Researcher: The target is the transcriptional repressor SmtB from Chloroflexota: MAKDKVTPAVASDLANLFDALSDPTRILIISALLDGEVGVSELVERLGLTKSAVSHQLRGLRDKRLIRTRKQGRNVFVCLDDDHVIELFKRGLDHVLHG

The starting antibody Fv, with heavy (H:) and light (L:) chains each numbered sequentially, is: VH: EVKLVESGGGLVQPGGSLKLSCAASGITFSRYSMSWVRQTPEKRLEWVAYISSDGSEKYYPDTVKGRFTISRDNAKNSLYLQMSSLRSEDTAMYYCARGIFGGDDDEDNDVWGAGTTVTVSS VL: DIQMTQSPSSLSASLGGKVTITCKASQDINKMLAWYQHKPGKGPRLLIQYADTLQPDIPSRFTGSGSGRDYSFSISNLEPEDIAIYYCLQHFRLPTFGGGTQLEIK

Predicted complex (target, then binder):
């Protein structure tokens, strides 16, 4: 049953998902979003990165549908796309901390 | 034609103050973040100030923090750098620039002025 | 602060030749690395952004590469107009420039 669900097409999609997460800056952004929506200016401040560095990474995450954005006036807010992203992150974190 | 023109440079003694201006033309100035960058006599480039498009965010390196203030007047298409407590190491050619922090708002739009010289000498 | 170590400080090369300049960052900068050209009497000109992305209207004989802490910039088919000082800039954190490389054509 589980083996039959991983077709070549699904394997490619999974590989692309993991590739999208294979960046420490993207991981730090996801970590900052675990408790809900955060403004881009706050992300910039919390991460200690430039706005251009954060915006570049957010574009990559959004193109892979790992985050969503909404605009309110001049401010942009970011949240994780769904709960599956949260669970994947937490399992990866548990593995890294266990080893 | 997009053009940035700096002015206000000159000779000033240590501890003095000077205000630089940058006039922008050929762009919708209020859409862009702006920076000041300087080139020292030793030909090193140093970023010294950043301001967001609406002026709500400003950043400085520690070397000038507390002494330099960046500001803008979007109605006049103008960028400013107020410098105080000047030191000899502030001697440089000062450039105003669009796009120094890269591309979230500034797709292929790198624009710099020709610079204005500040000399701090006793 | 992230220190950028640029090498060499000066270069001399022949017309039509190729040169390579390197920048090493004191920490990983995630390809947030730009290359600038600076000529006397003008402001700097952005050539390459994000380590390898050539800017509009910049000839393809300019190339960049690298990741992590180690970055390279090359100019092939050197022309007289390429005489300039070249700088790398990291914009991952508080922006800092490399020390510059003076290119001469002999």
């Amino acid at each position: 049953m589980a083996k039959d669900k991983v077709t070549p097409a699904v394997a490619s999609d999974l590989a692309n998902l993991f590739d999208a997460l294979s960046d420490p800056t993207r991981i730090l952004i996801i970590s900052a979003l675990l408790d809900g929506e955060v403004g881009v200016s706050e992300l910039v401040e919390r991460l200690g990165l430039t706005k251009s560095a954060v915006s570049h990474q957010l574009r990559g995450l959004r193109d892979k549908r790992l985050i969503r954005t909404r605009k309110q006036g001049r401010n942009v807010f970011v949240c994780l796309d769904d709960d599956h992203v949260i669970e994947l992150f937490k399992r990866g974190l548990d593995h890294v901390l266990h080893g | 034609e997009v053009k940035l023109v700096e002015s206000g440079g000159g000779l000033v003694q240590p501890g003095g103050s000077l205000k630089l201006s940058c006039a922008a033309s050929g762009i919708t100035f209020s859409r862009y973040s702006m920076s000041w960058v300087r080139q020292t006599p030793e030909k090193r480039l140093e970023w010294v100030a950043y301001i967001s498009s609406d002026g709500s965010e400003k950043y400085y390196p520690d070397t000038v923090k507390g002494r330099f203030t960046i500001s803008r007047d979007n109605a006049k298409n103008s960028l400013y750098l107020q410098m105080s407590s000047l030191r000899s190491e502030d001697t440089a050619m000062y450039y105003c620039a669009r796009g120094i922090f890269g591309g979230d708002d500034d797709e292929d739009n790198d624009v710099w002025g020709a610079g204005t010289t500040v000399t701090v000498s006793s | 602060d992230i220190q950028m170590t640029q090498s060499p400080s000066s270069l001399s090369a022949s017309l039509g030749g190729k040169v390579t300049i390197t920048c090493k960052a004191s920490q990983d900068i995630n390809k947030m690395l730009a290359w600038y050209q600076h000529k006397p009497g003008k402001g700097p000109r952005l050539l390459i952004q994000y380590a390898d992305t050539l800017q509009p209207d910049i000839p393809s004989r300019f190339t960049g590469s690298g990741s992590g802490r180690d970055y390279s910039f090359s100019i092939s088919n050197l022309e007289p107009e390429d005489i300039a000082i070249y700088y790398c800039l990291q914009h991952f954190r508080l922006p800092t420039f490399g020390g510059g490389t003076q290119l001469e054509i002999k």

Modeller: All structures and outcomes here are computed predictions, untested by experiment.

Researcher: Where does the L:Tyr50Ile mutant land relative to the starting design?

Modeller: On par in the predictions, so the start remains the running best. In CDR-L2, isoleucine packs against the target's His56 as tyrosine does, suggesting that this contact needs no aromatic ring. Elsewhere, H:Asp54 stops packing against target Arg74, and H:Glu57 loses its hydrogen bond to target Ser41.

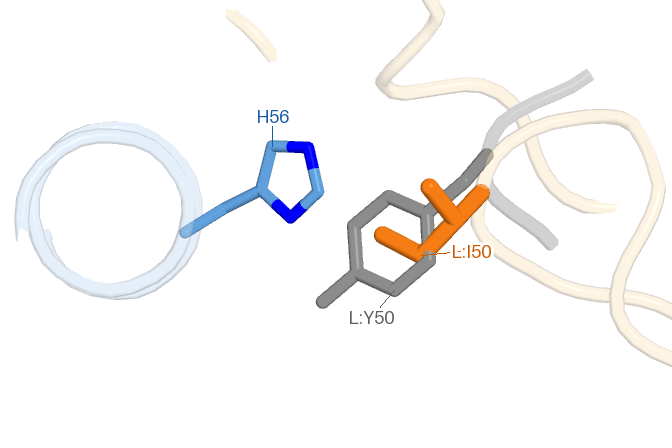
L:Tyr50Ile beside target His56, with the old side chain gray, the new one orange and target residues blue. Throughout, dashed lines are the polar contacts of just the one model drawn; the text counts only contacts that most of the models share.

Researcher: Is the antibody a worse binder after H:Asp105Asn?

Modeller: No, predicted binding is about the same, and the swap is not kept. Neither side chain at this CDR-H3 position holds a steady contact with the target, which may be why removing the charge matters little.

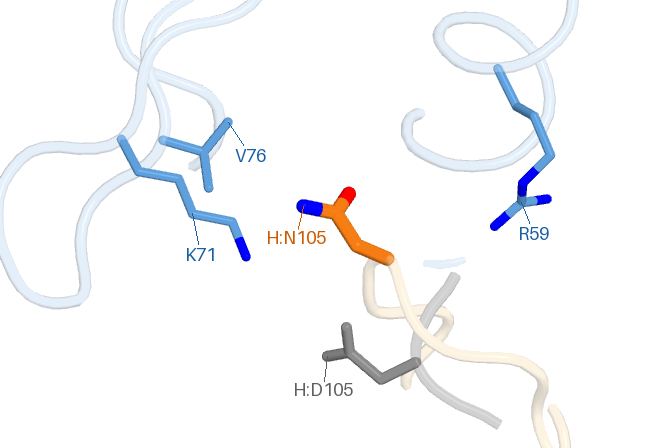
H:Asp105Asn with target Arg59, Lys71 and Val76, the old binder laid onto the new pose.

Researcher: If the binder carried L:Asn30Tyr, would binding get stronger?

Modeller: No, it is predicted to weaken greatly, so asparagine stays. This CDR-L1 residue hydrogen-bonds to target Asp23 and Thr25. A bulky ring may not fit that polar site, but the mutant has no reliable pose to confirm it.

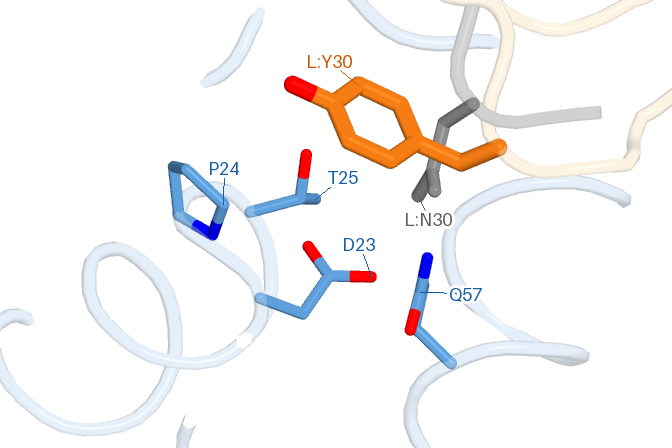
L:Asn30Tyr with target Asp23, Pro24, Thr25 and Gln57.

Researcher: Do H:Tyr59Phe, L:Phe92His and L:Arg93Gly together improve complementarity at the interface?

Modeller: No, predicted binding worsens sharply, and they are dropped. Beforehand, H:Tyr59 in CDR-H2 only grazes target Val44. In CDR-L3, L:Phe92 and L:Arg93 pack against target Leu49, the former also pairing backbones with Thr50 and the latter hydrogen-bonding to the backbone of Leu47 and Gly48. Disturbing that grip could be costly, but the mutant cannot be placed confidently and no single swap can be blamed.

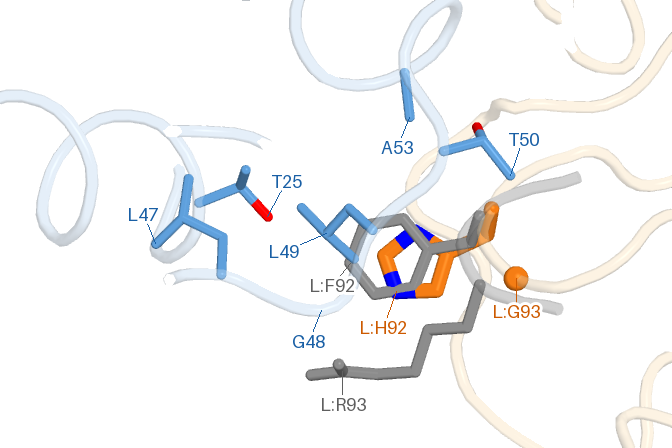
L:Phe92His and L:Arg93Gly with target Leu47, Gly48, Leu49 and Thr50.

Researcher: Where does a mutant with H:Asp54Ser, L:Asn30Thr and L:Phe92Met land?

Modeller: Below the running best in predicted binding, so it is set aside. The original residues supply a CDR-H2 salt bridge to target Arg74, hydrogen bonds to Asp23 and Thr25, and packing against Leu49, respectively. The new pose is too uncertain to say which survive.

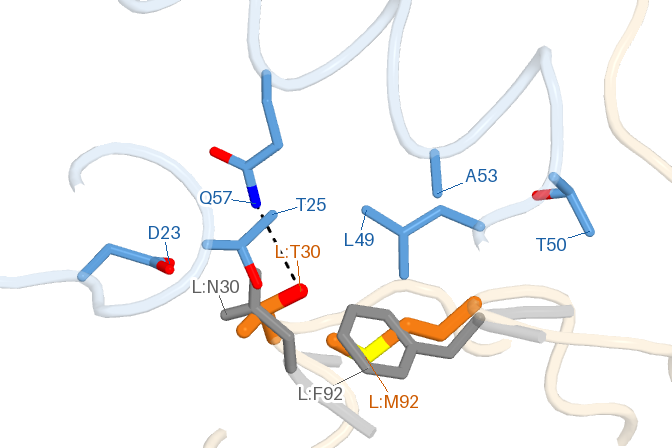
L:Phe92Met and L:Asn30Thr with target Asp23, Thr25, Leu49 and Thr50.

Researcher: Is the antibody a worse binder after H:Gly102Tyr, L:Asn30Gln and L:Arg93His?

Modeller: Yes, it is predicted to bind far worse, and none is kept. Tyrosine adds bulk where CDR-H3 brushes target Ser52, glutamine lengthens the side chain serving Asp23 and Thr25, and histidine lacks arginine's reach toward Leu47 and Gly48. Any of these might hurt, and no dependable pose emerges.

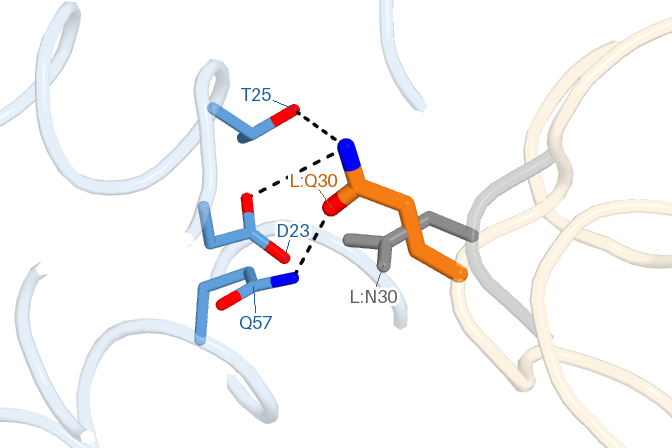
L:Asn30Gln with target Asp23, Thr25 and Gln57.

Researcher: If the binder carried H:Tyr50Arg, would binding get stronger?

Modeller: No, it is expected to stay about the same, so tyrosine remains. This CDR-H2 residue only skims target Lys51, and arginine finds no lasting partner. The H:Asp54 packing against target Arg74 and the H:Glu57 bond to Ser41 disappear again, suggesting that they contribute little.

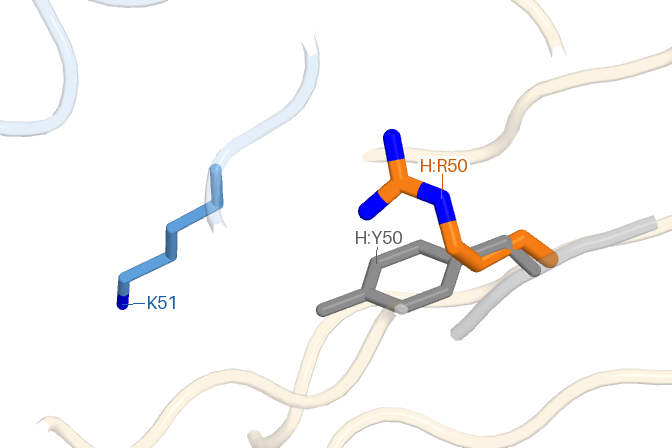
H:Tyr50Arg with target Lys51.

Researcher: Does H:Gly103Pro improve complementarity with the target?

Modeller: Yes, predicted binding improves, and this becomes the running best. Like glycine, proline only brushes target Ser52. However, H:Phe101 now packs against target Thr50 and L:Asn30 gains a hydrogen bond to Gln57, while those same CDR-H2 contacts with Arg74 and Ser41 drop away. Proline restricts the backbone, so it may help by holding CDR-H3 in a useful shape.

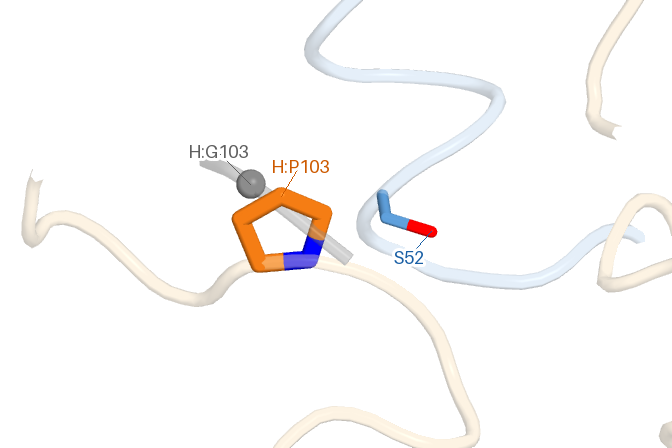
H:Gly103Pro with target Ser52.

Researcher: Where does H:Phe101Gly land relative to the new running best?

Modeller: Below it in the predictions, so phenylalanine stays. Its ring rests on target Thr50 and its backbone hydrogen-bonds to Ser52. Glycine keeps neither contact, probably because it both removes the packing surface and loosens the loop. New packing between H:Asp104 and target Lys51 does not compensate.

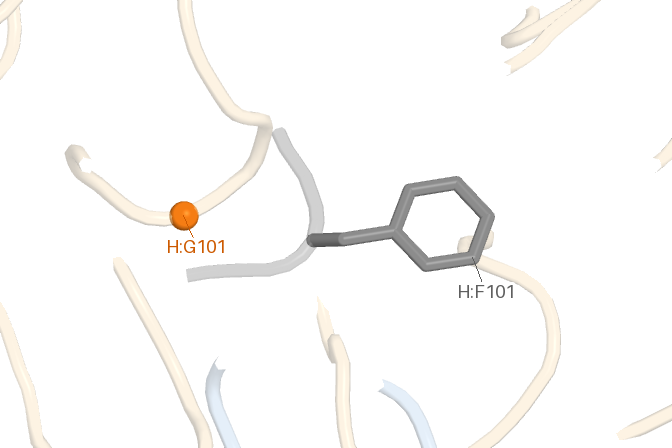
H:Phe101Gly, the old binder laid onto the new pose, with no target residue close enough to draw.

Researcher: Is the antibody a worse binder after L:Asn30Lys?

Modeller: Yes, modelled binding is worse, and the swap is dropped. Lysine forms a salt bridge with target Asp23 but gives up asparagine's hydrogen-bond network with Asp23, Thr25 and Gln57. Although L:Phe92 gains packing against target Ala53, the site seems to prefer a compact polar group to a long charged one.

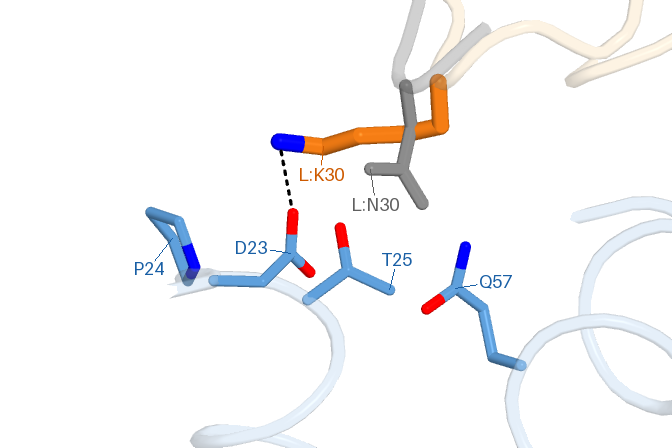
L:Asn30Lys with target Asp23, Pro24, Thr25 and Gln57.

Researcher: If the binder carried L:Tyr50Arg, would binding get stronger?

Modeller: No, it is predicted to weaken instead, so tyrosine stays. Arginine still packs against target His56 but brings a positive charge near Arg59. Hydrogen bonds from H:Phe101 and L:His91 to target Ser52, and from L:Asn30 to Thr25, are lost, while L:Phe92 gains packing against Thr25 and Ala53. Repulsion may be shifting the interface.

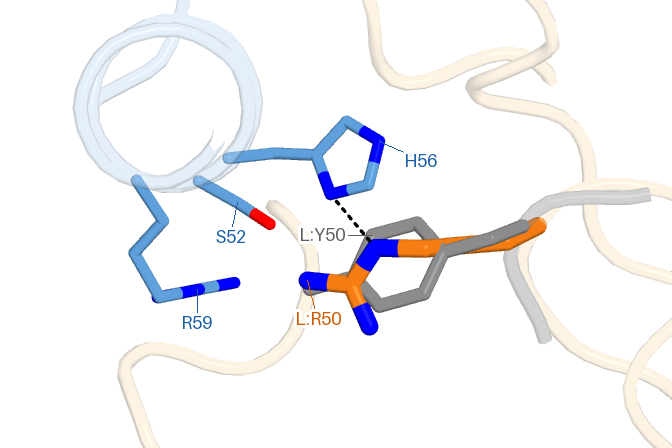
L:Tyr50Arg with target Ser52, His56 and Arg59.

Researcher: Do L:Asn30Ser, L:Met32Ile and L:Phe92Leu together improve complementarity?

Modeller: Yes, predicted binding improves, and all three join H:Pro103 in the running best. Serine keeps the hydrogen bonds to target Asp23 and Thr25, though not Gln57. Isoleucine in CDR-L1 takes over methionine's packing against target Ala53 and His56, and leucine preserves the Leu49 packing and Thr50 backbone bond. L:Asp28 now packs against target Pro24, albeit near the like-charged Asp23, and L:His91 loses its bond to Ser52. More compact side chains may seat the light chain better, but no swap can be credited alone.

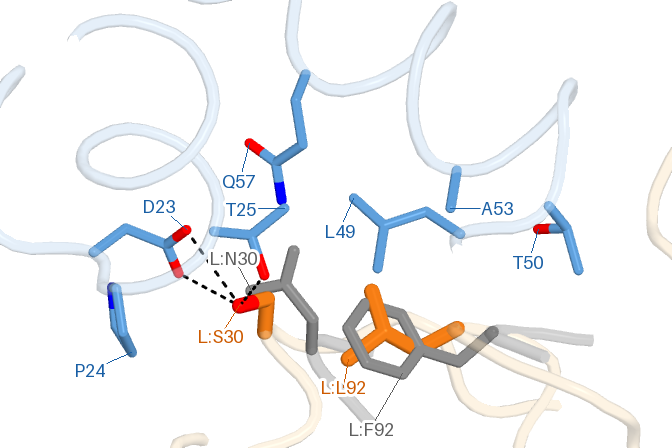
L:Asn30Ser and L:Phe92Leu with target Asp23, Pro24, Thr25, Leu49 and Thr50.

Researcher: Where does L:Tyr50Phe land relative to that running best?

Modeller: On par in predicted binding, and it is not adopted. The ring still lies against target His56, so the hydroxyl appears dispensable, although H:Phe101 loses its backbone bond to target Ser52.

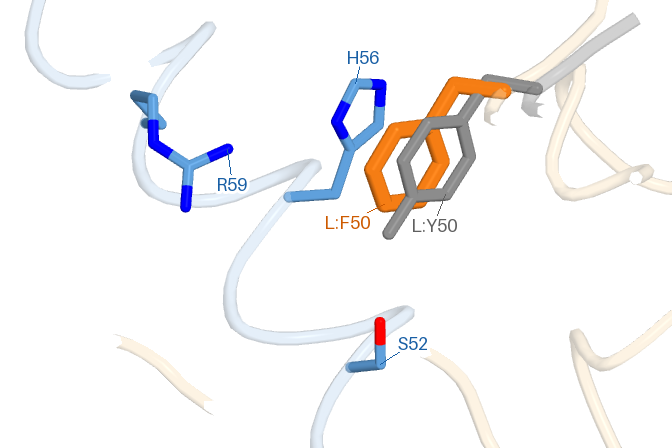
L:Tyr50Phe with target Ser52, His56 and Arg59.

Researcher: Is the antibody a worse binder after H:Gly102Met, H:Pro103Asp and H:Glu107Asp?

Modeller: No, computed binding is about the same, so the running best stands. H:Gly102 and H:Pro103 only graze target Ser52; now methionine packs against Thr50 and H:Asp103 brushes Lys51 and Ser52. H:107 has no steady contact either way. H:Glu57 gains a salt bridge to target Lys51, and L:His91 regains its bond to Ser52. These additions might offset losing the proline.

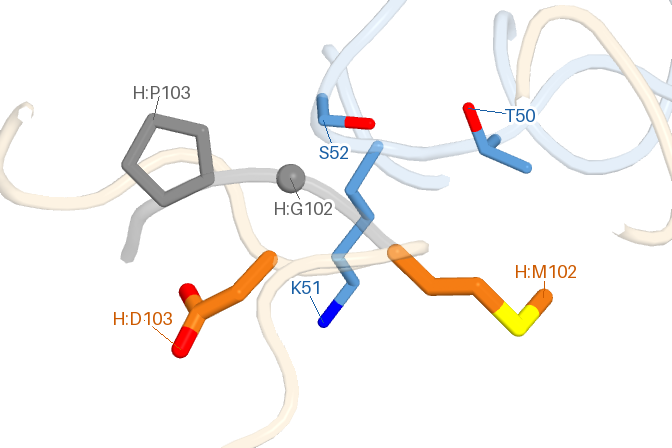
H:Gly102Met and H:Pro103Asp with target Thr50, Lys51 and Ser52, the old binder laid onto the new pose.

Researcher: If the binder carried H:Gly102Leu, L:Asp28Gly and L:Ile32Met, would binding get stronger?

Modeller: No, it is expected to weaken, and the set is dropped. Leucine still only skims target Ser52, and methionine covers Ala53 and His56 as isoleucine does. L:Gly28 removes the like charge near target Asp23 but also the Pro24 packing, and H:Phe101 loses its bond to Ser52. Those losses may outweigh new salt bridges from H:Glu57 to target Lys51 and H:Asp105 to Arg59, though the swaps' effects cannot be separated.

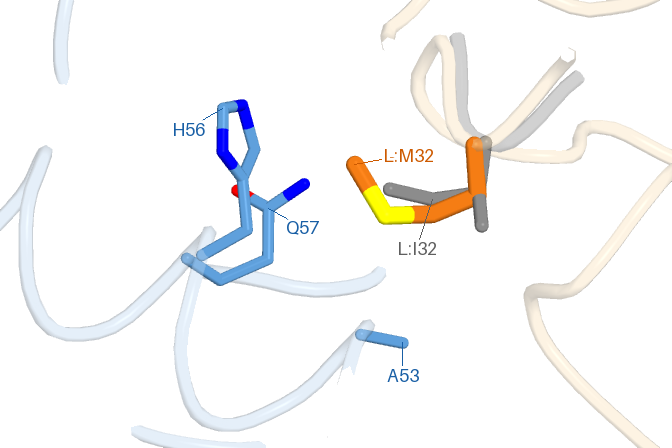
L:Ile32Met with target Ala53, His56 and Gln57.

Researcher: Does H:Glu107Asp alone improve complementarity?

Modeller: No, predicted binding is essentially unchanged, so glutamate stays. The swap shortens an acidic CDR-H3 side chain that has no stable target contact at either length.

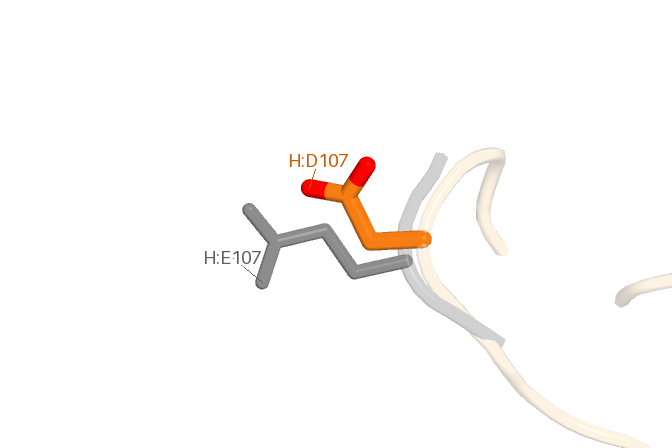
H:Glu107Asp, with no target residue close enough to draw.

Researcher: Where does L:Leu92Thr land relative to the running best?

Modeller: Below it in the predictions, so leucine stays. Threonine retains the backbone bond to target Thr50 but loses the Leu49 packing, presumably being too short and polar for that hydrophobic neighbour. Recovering the L:His91 bond to target Ser52 does not make up the difference.

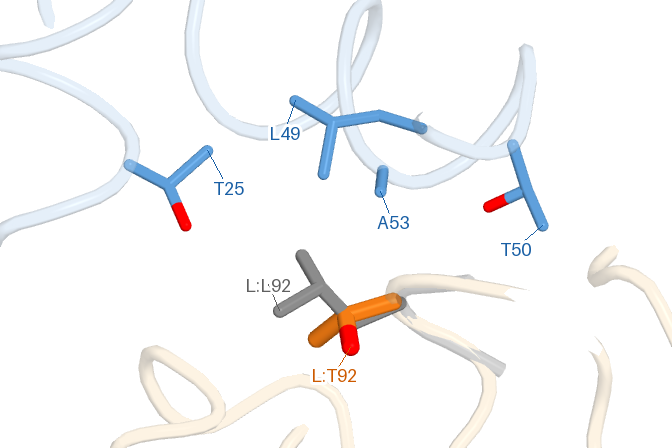
L:Leu92Thr with target Thr25, Leu49, Thr50 and Ala53.

Researcher: Which design is best overall?

Modeller: The one carrying H:Gly103Pro, L:Asn30Ser, L:Met32Ile and L:Phe92Leu. It is predicted to bind far better than the start, with moderate confidence in its interface. Its sequence is: VH: EVKLVESGGGLVQPGGSLKLSCAASGITFSRYSMSWVRQTPEKRLEWVAYISSDGSEKYYPDTVKGRFTISRDNAKNSLYLQMSSLRSEDTAMYYCARGIFGPDDDEDNDVWGAGTTVTVSS VL: DIQMTQSPSSLSASLGGKVTITCKASQDISKILAWYQHKPGKGPRLLIQYADTLQPDIPSRFTGSGSGRDYSFSISNLEPEDIAIYYCLQHLRLPTFGGGTQLEIK

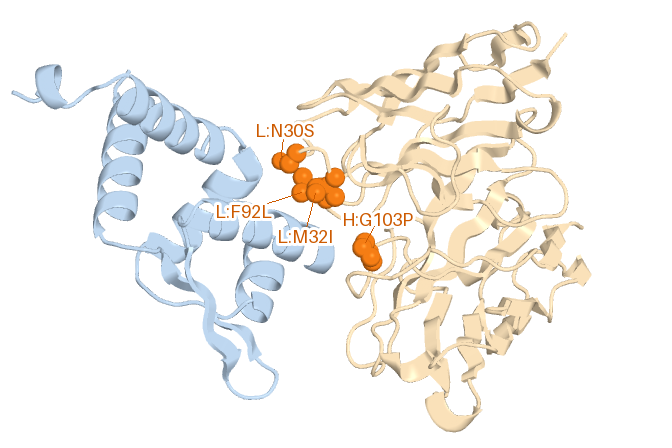
The final complex, target pale blue and binder pale orange, with side chains that differ from the start as orange spheres.

Researcher: What does this target want from a binder?

Modeller: The predictions favor a mostly light-chain interface. The target's Leu47 to Thr50 loop suits a sizeable hydrophobic residue at L:92, arginine at L:93, and backbone hydrogen bonds from L:91 and L:92. Target Asp23 and Thr25 suit serine or asparagine at L:30, with L:Asp28 packing against Pro24. The helix bearing target Ala53 and His56 takes uncharged packing residues: isoleucine at L:32, and tyrosine, phenylalanine or isoleucine at L:50. In the heavy chain, they favor H:Phe101 against target Thr50, with proline rather than glycine at H:103.

They disfavor tyrosine or lysine at L:30, arginine at L:50 near target Arg59, and stripping hydrophobic surface from L:92 or H:101. Preserving the packing and polar fit looks more useful here than adding salt bridges.